Biochemist: The target is a carboxymuconolactone decarboxylase from Actinomycetes, possibly just one domain. Our nanobody faces a site made of helices and loops.

The target sequence is MTLTFPDHTTETAPAEAAPTLKRVAAAFGGTLPTAVARMAEAPQLLDAFLTTSRLFQGSTLTTLEQEVLILTVAVRNGCDVCIEMHAATLRRLGHADLEPALRADLPLDDARLAALQRFTHDVMDHTGAVPDALQNAFAAAGFTPRQALEVVLGVGAYTLSTYANRLTGA

The starting nanobody is QVQLVESGGGLVQPGGSLRLSCVASGFTASSYLANWFRQAPGKEREFVAGVRLSSGSTYYADSVKGRFTVSRDDAKNTVYLQMNSLKPEDTGVYYCKRRFYGRGRPLWGQGTQVTVSS

This is the structural model for those sequences.
């Protein structure tokens, strides 16, 4: 037996999710992305993801750095819908040239972006207990302790969405 | 536990062909990314070719584009590297690196030697 995850609407979802689903639908021209429609089965998960992703967008990492992190998580976690969504964002930002390396989980040519990719893996690989040498490499690339914790925020936020999308089949 | 085993390396003359295999054993978990790397003596390991198994997209280093082809047989948990028109510059140990759903870190095989010389 397997779980099923319906494509919720504002009418079928738990009542707690309806205001959030209405806001998301309005932002997407009246239709809900499948990922959001399925997350709405657990309103607290949907709210947690939207809140943490919004907070991450306000980090001191640049918009490009944020997308590099997100794609690193999405590729690592094998979330194809996440990869396509954020690759499209990368193209809109004018950075389509980075897409092949990110999709293949290869270091980017830019040293700062490559260090961000590496540290994003290090956080996940070590479950937060990143060895001093790897922390020092991140700092040497010009990142701050605040930005190290902002990586943790981004990993957390995009673990929620990549896991939910994989589980629900979105 | 999961292990990767590369095979198919050997000695070949310039212009020849080899087909490398990377077999995953130890469980039936889905692999979603497979990359081939190579390392020549005294050089750093370099990317050669790869495939994102979830989408089928393939990627090649410029130095091998048009000569090498990545393929797969999902029923055998195997990824292949077909190497045609081999050159002495292709000499090295070839490594398979794969990522699997449900694992945090990638797995590496032990490597297989490819030597291209007359």
């Amino acid at each position: 037996m397997t779980l099923t995850f319906p494509d919720h609407t504002t009418e079928t979802a738990p009542a707690e999710a309806a205001p959030t689903l209405k806001r998301v639908a309005a932002a997407f021209g009246g239709t809900l992305p499948t990922a959001v429609a399925r997350m709405a089965e657990a309103p607290q998960l949907l709210d947690a993801f939207l809140t943490t992703s919004r907070l991450f967008q306000g980090s001191t990492l640049t918009t490009l750095e944020q997308e590099v992190l997100i794609l690193t998580v999405a590729v690592r976690n094998g979330c194809d819908v996440c990869i396509e969504m954020h690759a499209a964002t990368l193209r809109r930002l004018g950075h389509a040239d980075l897409e092949p390396a990110l999709r293949a989980d290869l270091p980017l040519d830019d040293a700062r972006l490559a260090a961000l990719q590496r540290f994003t893996h290090d956080v996940m690989d070590h479950t937060g207990a990143v060895p001093d040498a790897l922390q020092n490499a991140f700092a040497a690339a010009g990142f701050t302790p605040r930005q190290a914790l902002e990586v943790v925020l981004g990993v957390g936020a995009y673990t929620l969405s990549t896991y939910a999308n994989r589980l629900t089949g979105a | 536990q999961v292990q990767l085993v590369e095979s198919g390396g050997g000695l070949v003359q310039p212009g020849g062909s080899l087909r490398l295999s990377c077999v995953a054993s130890g469980f039936t978990a889905s692999s979603y990314l497979a990359n081939w790397f190579r390392q020549a003596p005294g050089k750093e390991r370099e990317f050669v070719a790869g495939v994102r198994l979830s989408s089928g997209s393939t990627y090649y280093a410029d130095s091998v584009k048009g000569r090498f082809t990545v393929s797969r047989d999902d029923a055998k948990n195997t990824v292949y590297l077909q190497m045609n028109s081999l050159k002495p510059e292709d000499t090295g140990v070839y490594y398979c690196k794969r990522r699997f759903y449900g694992r945090g870190r990638p797995l590496w095989g032990q490597g297989t030697q490819v030597t291209v010389s007359s």

Structural biologist: Numbering is sequential along each chain, not by antibody convention. All structures and binding effects here are computed, with nothing measured. Each mutant is built on and compared with the reference, the best design so far.

Biochemist: In CDR3, R105 lies against target D125 and hydrogen-bonds to its backbone. How do you rate R105E?

Structural biologist: Neutral, by prediction, so the reference stays. Glutamate loses the hydrogen bond but still touches D125, suggesting that positive charge is dispensable here.

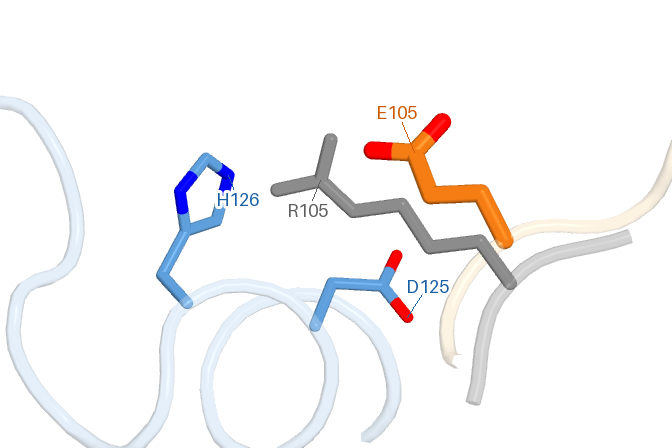
R105E near target D125 and H126, with the old side chain gray, the new one orange and target residues blue. In every panel, a dashed line is a polar contact in that particular model; the description keeps to bonds found in a majority of the models.

Biochemist: R52 in CDR2 forms a salt bridge with target D80 and touches I83, while Y101 in CDR3 meets target G78 and R166. Could R52Y/Y101R weaken the interaction?

Structural biologist: Yes, it is predicted to, and no reliable pose emerges. Losing the salt bridge or bringing arginine near target R166 might each be responsible.

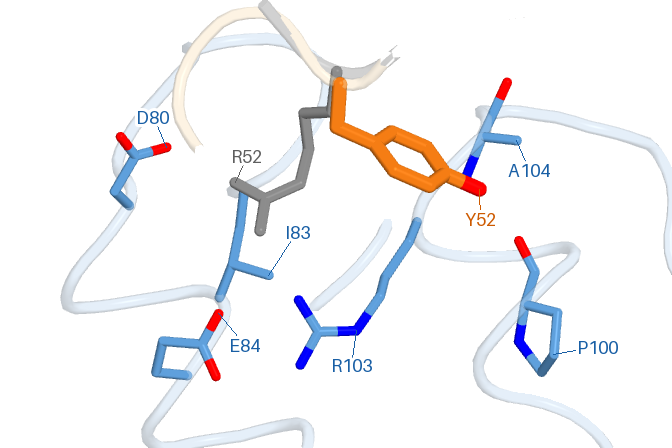
R52Y overlaid on the earlier pose, near target D80, I83 and R103.

Biochemist: The backbone of our G104 hydrogen-bonds to target R76. Suppose we introduce G104D?

Structural biologist: Predicted binding weakens, and the placement becomes uncertain. Aspartate may be repelled by nearby target D125.

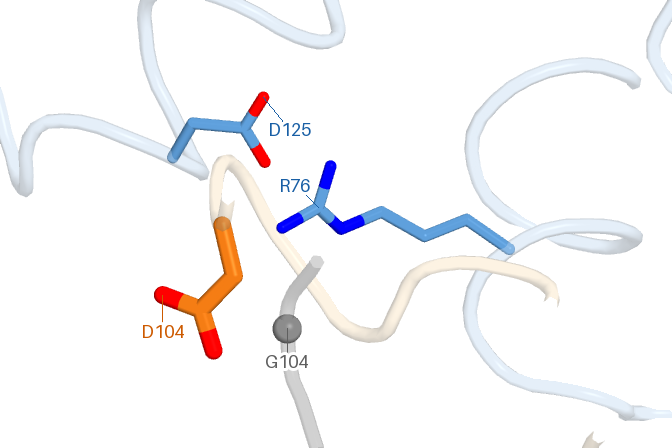
G104D overlaid on the earlier pose, near target R76 and D125.

Biochemist: In CDR1, Y32 touches target R76 and G78 and hydrogen-bonds to the R76 backbone. Our L33 rests on target A104. Rate Y32F/L33N.

Structural biologist: Harmful, the model predicts, with no trustworthy pose. A hydroxyl disappears and a hydrophobic contact turns polar, but I can't separate their effects.

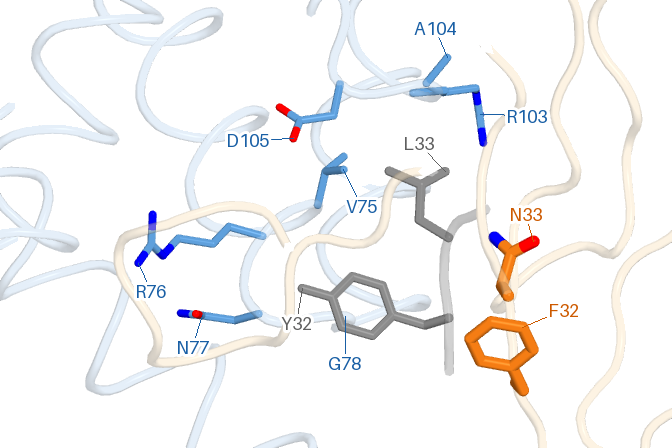
Y32F/L33N overlaid on the earlier pose, near target R76, G78 and A104.

Biochemist: Our R99 sits near target R76, pairs with D105 and hydrogen-bonds to H121. Could L33W/R99V, which also replaces the leucine on target A104, weaken binding?

Structural biologist: Yes, that is the prediction, and the complex is poorly defined. Tryptophan may be too bulky, and valine cannot make arginine's polar contacts.

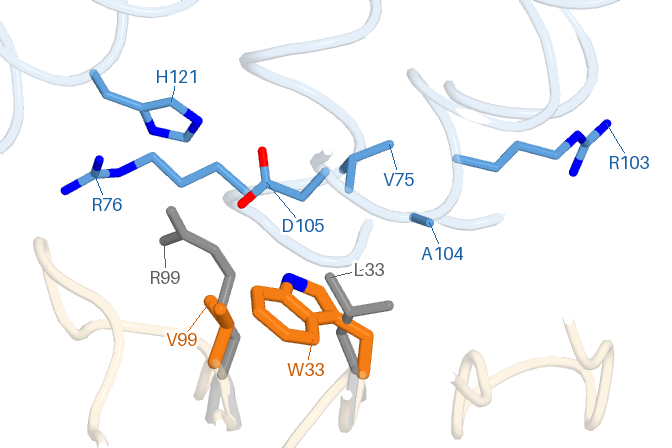
L33W/R99V overlaid on the earlier pose, near target A104, D105 and H121.

Biochemist: Y59 in CDR2 covers target P100, R103 and A104. What would happen with Y59A?

Structural biologist: Binding is expected to weaken, and no pose is dependable. Alanine probably leaves bare the patch that the ring covers.

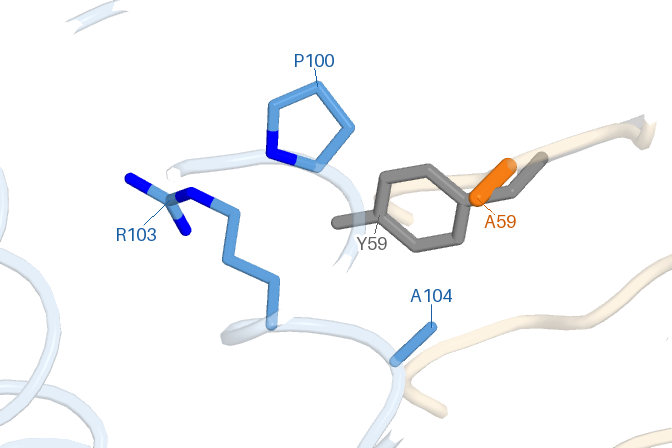
Y59A near target P100, R103 and A104.

Biochemist: Our G104 and R105 hydrogen-bond to target R76 and D125, respectively. How does G104P/R105G rate?

Structural biologist: Beneficial in the predictions, so it becomes the reference. P104 touches target H126, G105 bonds to D125 through its own backbone, and our R99 settles against target H121. Proline may steady the loop, though neither mutation is isolated.

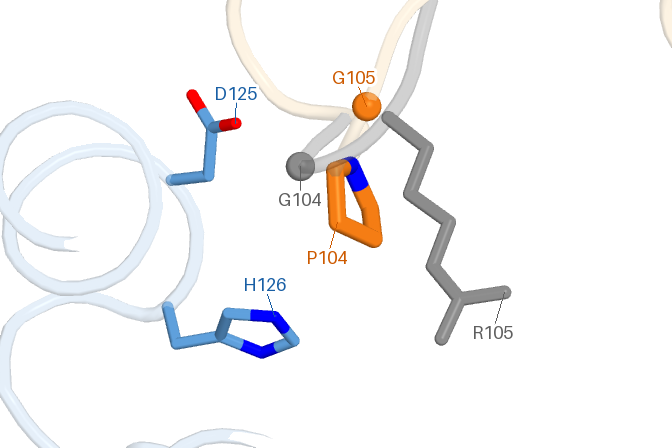
G104P/R105G near target D125 and H126, with the old binder overlaid on the new pose.

Biochemist: Our Y101 now lies against target R76 and hydrogen-bonds to its backbone. Could Y101V weaken the interaction?

Structural biologist: Yes, modelled binding drops. Valine keeps no stable contact with the target, presumably because it lacks tyrosine's reach and hydroxyl.

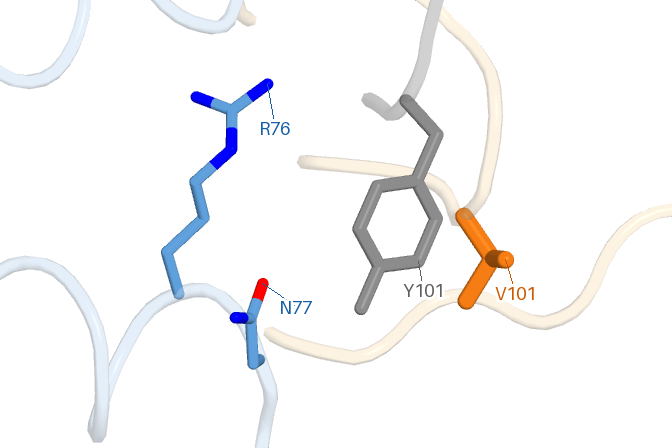
Y101V near target R76 and N77.

Biochemist: In CDR2, S55 hydrogen-bonds to target D80, and Y59 touches target A104. Suppose we make S55N/Y59V?

Structural biologist: Predicted binding falls, without a credible pose. Losing the ring would echo Y59A, but asparagine may contribute too.

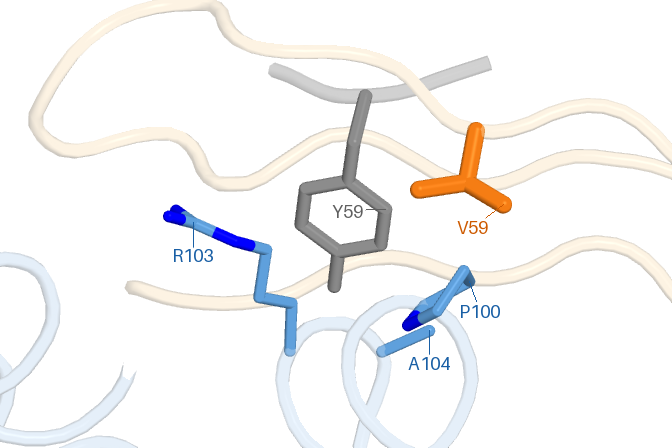
Y59V near target P100, R103 and A104.

Biochemist: Our S57 only grazes target D80. Rate S57K/Y59W, which also replaces the tyrosine on target A104.

Structural biologist: Harmful, as computed. K57 forms a salt bridge with target E84 but approaches the positive R103. W59 touches R103 instead of A104, and our R52 loses a hydrogen bond to the R103 backbone. The new bridge apparently cannot offset these changes.

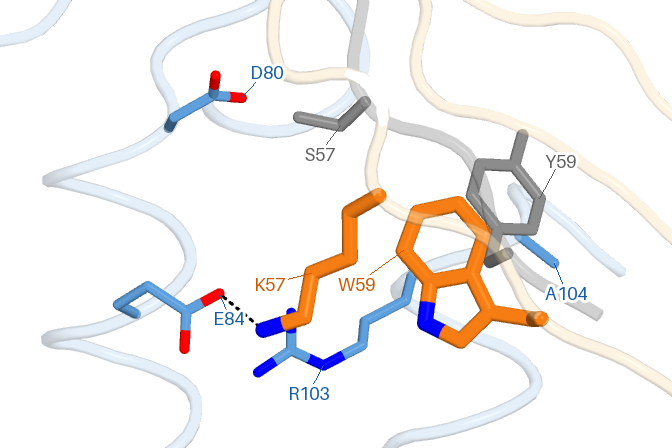
S57K/Y59W near target D80, E84, R103 and A104.

Biochemist: K97, at the base of CDR3, hydrogen-bonds to the backbone of target D105. Could K97R weaken binding?

Structural biologist: Unlikely; predicted binding stays similar, and we keep lysine. Arginine adds a salt bridge to target D105, a backbone bond to A104 and contact with L106. Our R52 and Y59 lose contacts, however, perhaps cancelling the gain.

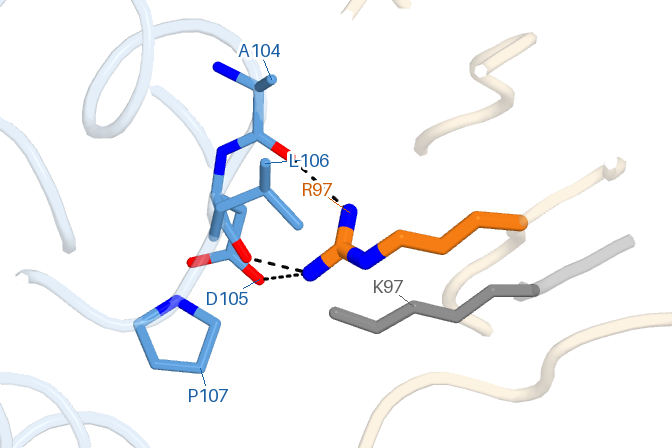
K97R near target A104, D105 and L106.

Biochemist: In CDR1, A29 has no lasting target contact, and Y32 leans on target R76. What would A29F/Y32P do?

Structural biologist: It is predicted to improve binding and becomes the reference. F29 makes no stable contact, while P32 meets target G78. Our S31 gains a bond to the target's R76 backbone, and our Y59 reaches target R103. The pair may shape CDR1 more favorably.

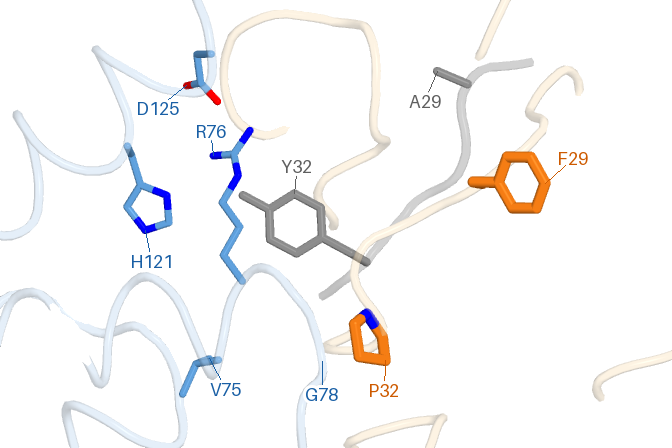
A29F/Y32P near target V75, R76 and G78.

Biochemist: Our G105 bonds to target D125 through its backbone. How do you rate G105I?

Structural biologist: Harmful, going by the model. Isoleucine hardly reaches D125. Our R99 and Y101 gain some contacts but lose others, including R99's salt bridge to target D105. A branched, hydrophobic side chain may suit this polar spot poorly.

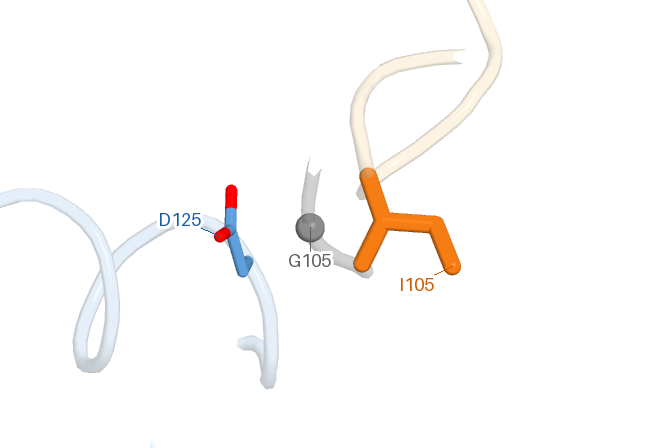
G105I near target D125.

Biochemist: Our R52 touches target I83 and bonds to the V75 and R103 backbones, while our Y101 bonds to the target's R76 backbone. Could R52E/Y101M weaken the interaction?

Structural biologist: Yes, the predicted loss is large. E52 puts negative charge beside target D80, our S54 loses its bond to D80, and M101 holds no steady contact. Repulsion is plausible, but losing tyrosine may matter too.

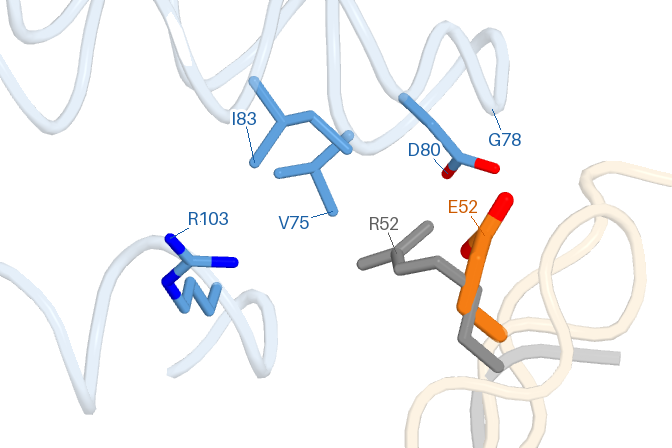
R52E near target V75, D80, I83 and R103.

Biochemist: Suppose our G105, with its backbone bond to target D125, is changed by G105K?

Structural biologist: Computed binding improves, giving a new reference. Lysine lies against D125, our R99 hydrogen-bonds to target H121, and our Y101 meets target R166, although CDR1 loses contacts. Since glutamate was tolerated earlier, a flexible polar chain may matter more than charge.

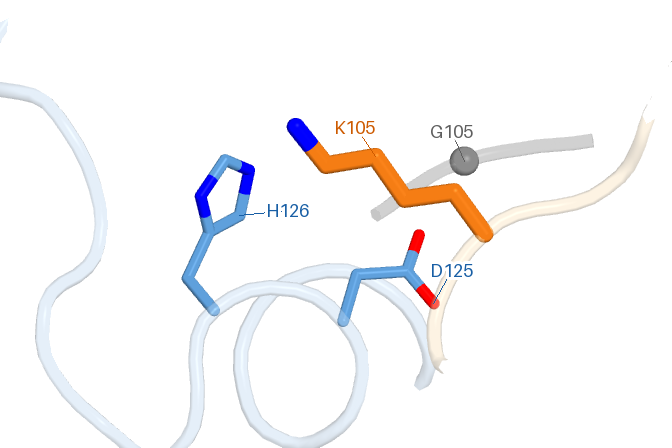
G105K near target D125 and H126.

Biochemist: Our R52 rests on target I83, and our S55 just brushes target D80. Rate R52N/S55N.

Structural biologist: Harmful, the prediction says. N55 hydrogen-bonds to D80, but N52 scarcely reaches D80 or I83. Our CDR1 regains contacts while P104 and K105 lose some. Arginine's length and charge are probably missed.

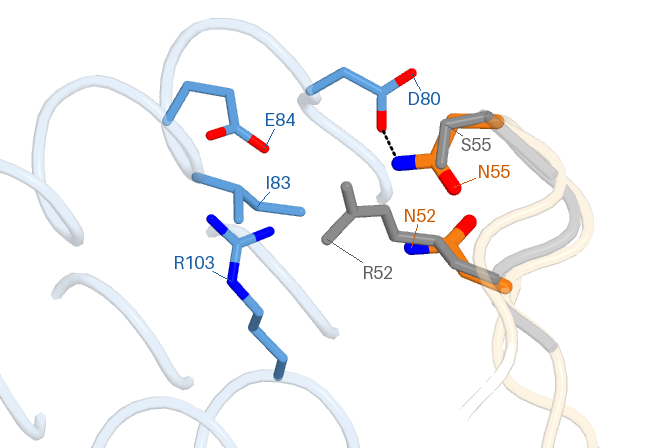
R52N/S55N near target D80, I83 and R103.

Biochemist: Neither F29 in CDR1 nor L53 in CDR2 holds a steady target contact. Could F29G/L53W weaken binding?

Structural biologist: Unlikely; it is predicted to strengthen it, and becomes the reference. Neither new residue keeps a target contact, so the contacts don't explain the gain.

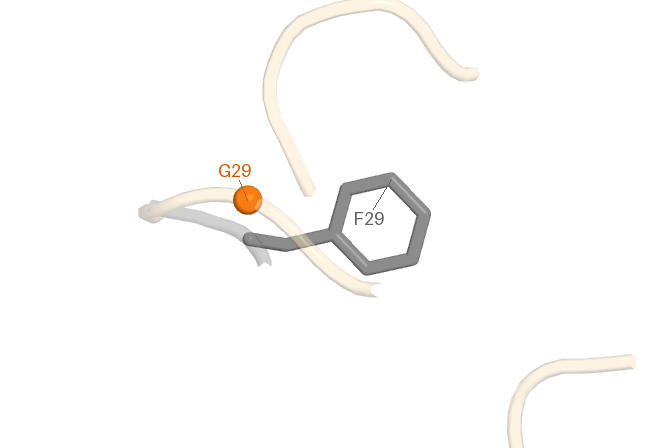
F29G, with no target residue close enough to be drawn.

Biochemist: Which design is best overall?

Structural biologist: That one, carrying A29G/Y32P/L53W/G104P/R105K relative to the start. It is predicted to bind far better, with a confidently modelled interface.

Its sequence is QVQLVESGGGLVQPGGSLRLSCVASGFTGSSPLANWFRQAPGKEREFVAGVRWSSGSTYYADSVKGRFTVSRDDAKNTVYLQMNSLKPEDTGVYYCKRRFYGRPKPLWGQGTQVTVSS

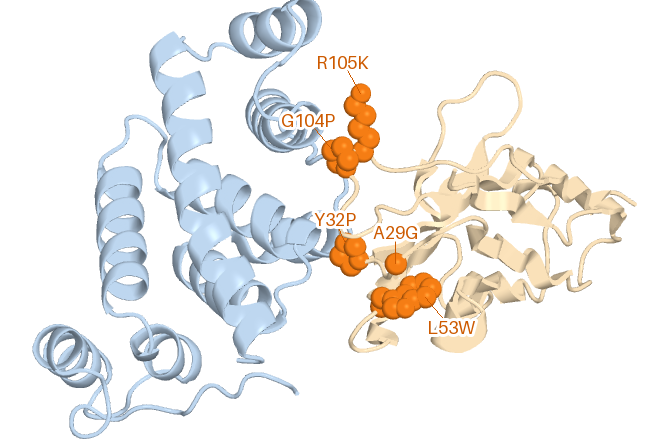
The final complex, with the target pale blue, the binder pale orange and side chains that differ from the start as orange spheres.

Biochemist: So what does this target want from a binder?

Structural biologist: The predictions favor hydrophobic cover for target A104 and L106, supplied by our L33, Y59 and the unvaried framework residues F37 and F47. Near target D80, they favor our R52 for a salt bridge and S54 for a hydrogen bond. In CDR3, R99 reaches target H121 and D125, while Y101 spreads over target N77, G78 and R166.

They also favor lysine at our position 105, against target D125 and H126, and prolines at 32 and 104, beside target R76, though each proline arrives with a partner mutation.

They disfavor small side chains at our 59 and 101, aspartate at 104 and isoleucine at 105. Every mutant replacing our L33, R52 or R99 also fares worse, though always with a second change. And a new salt bridge need not help when contacts elsewhere are lost.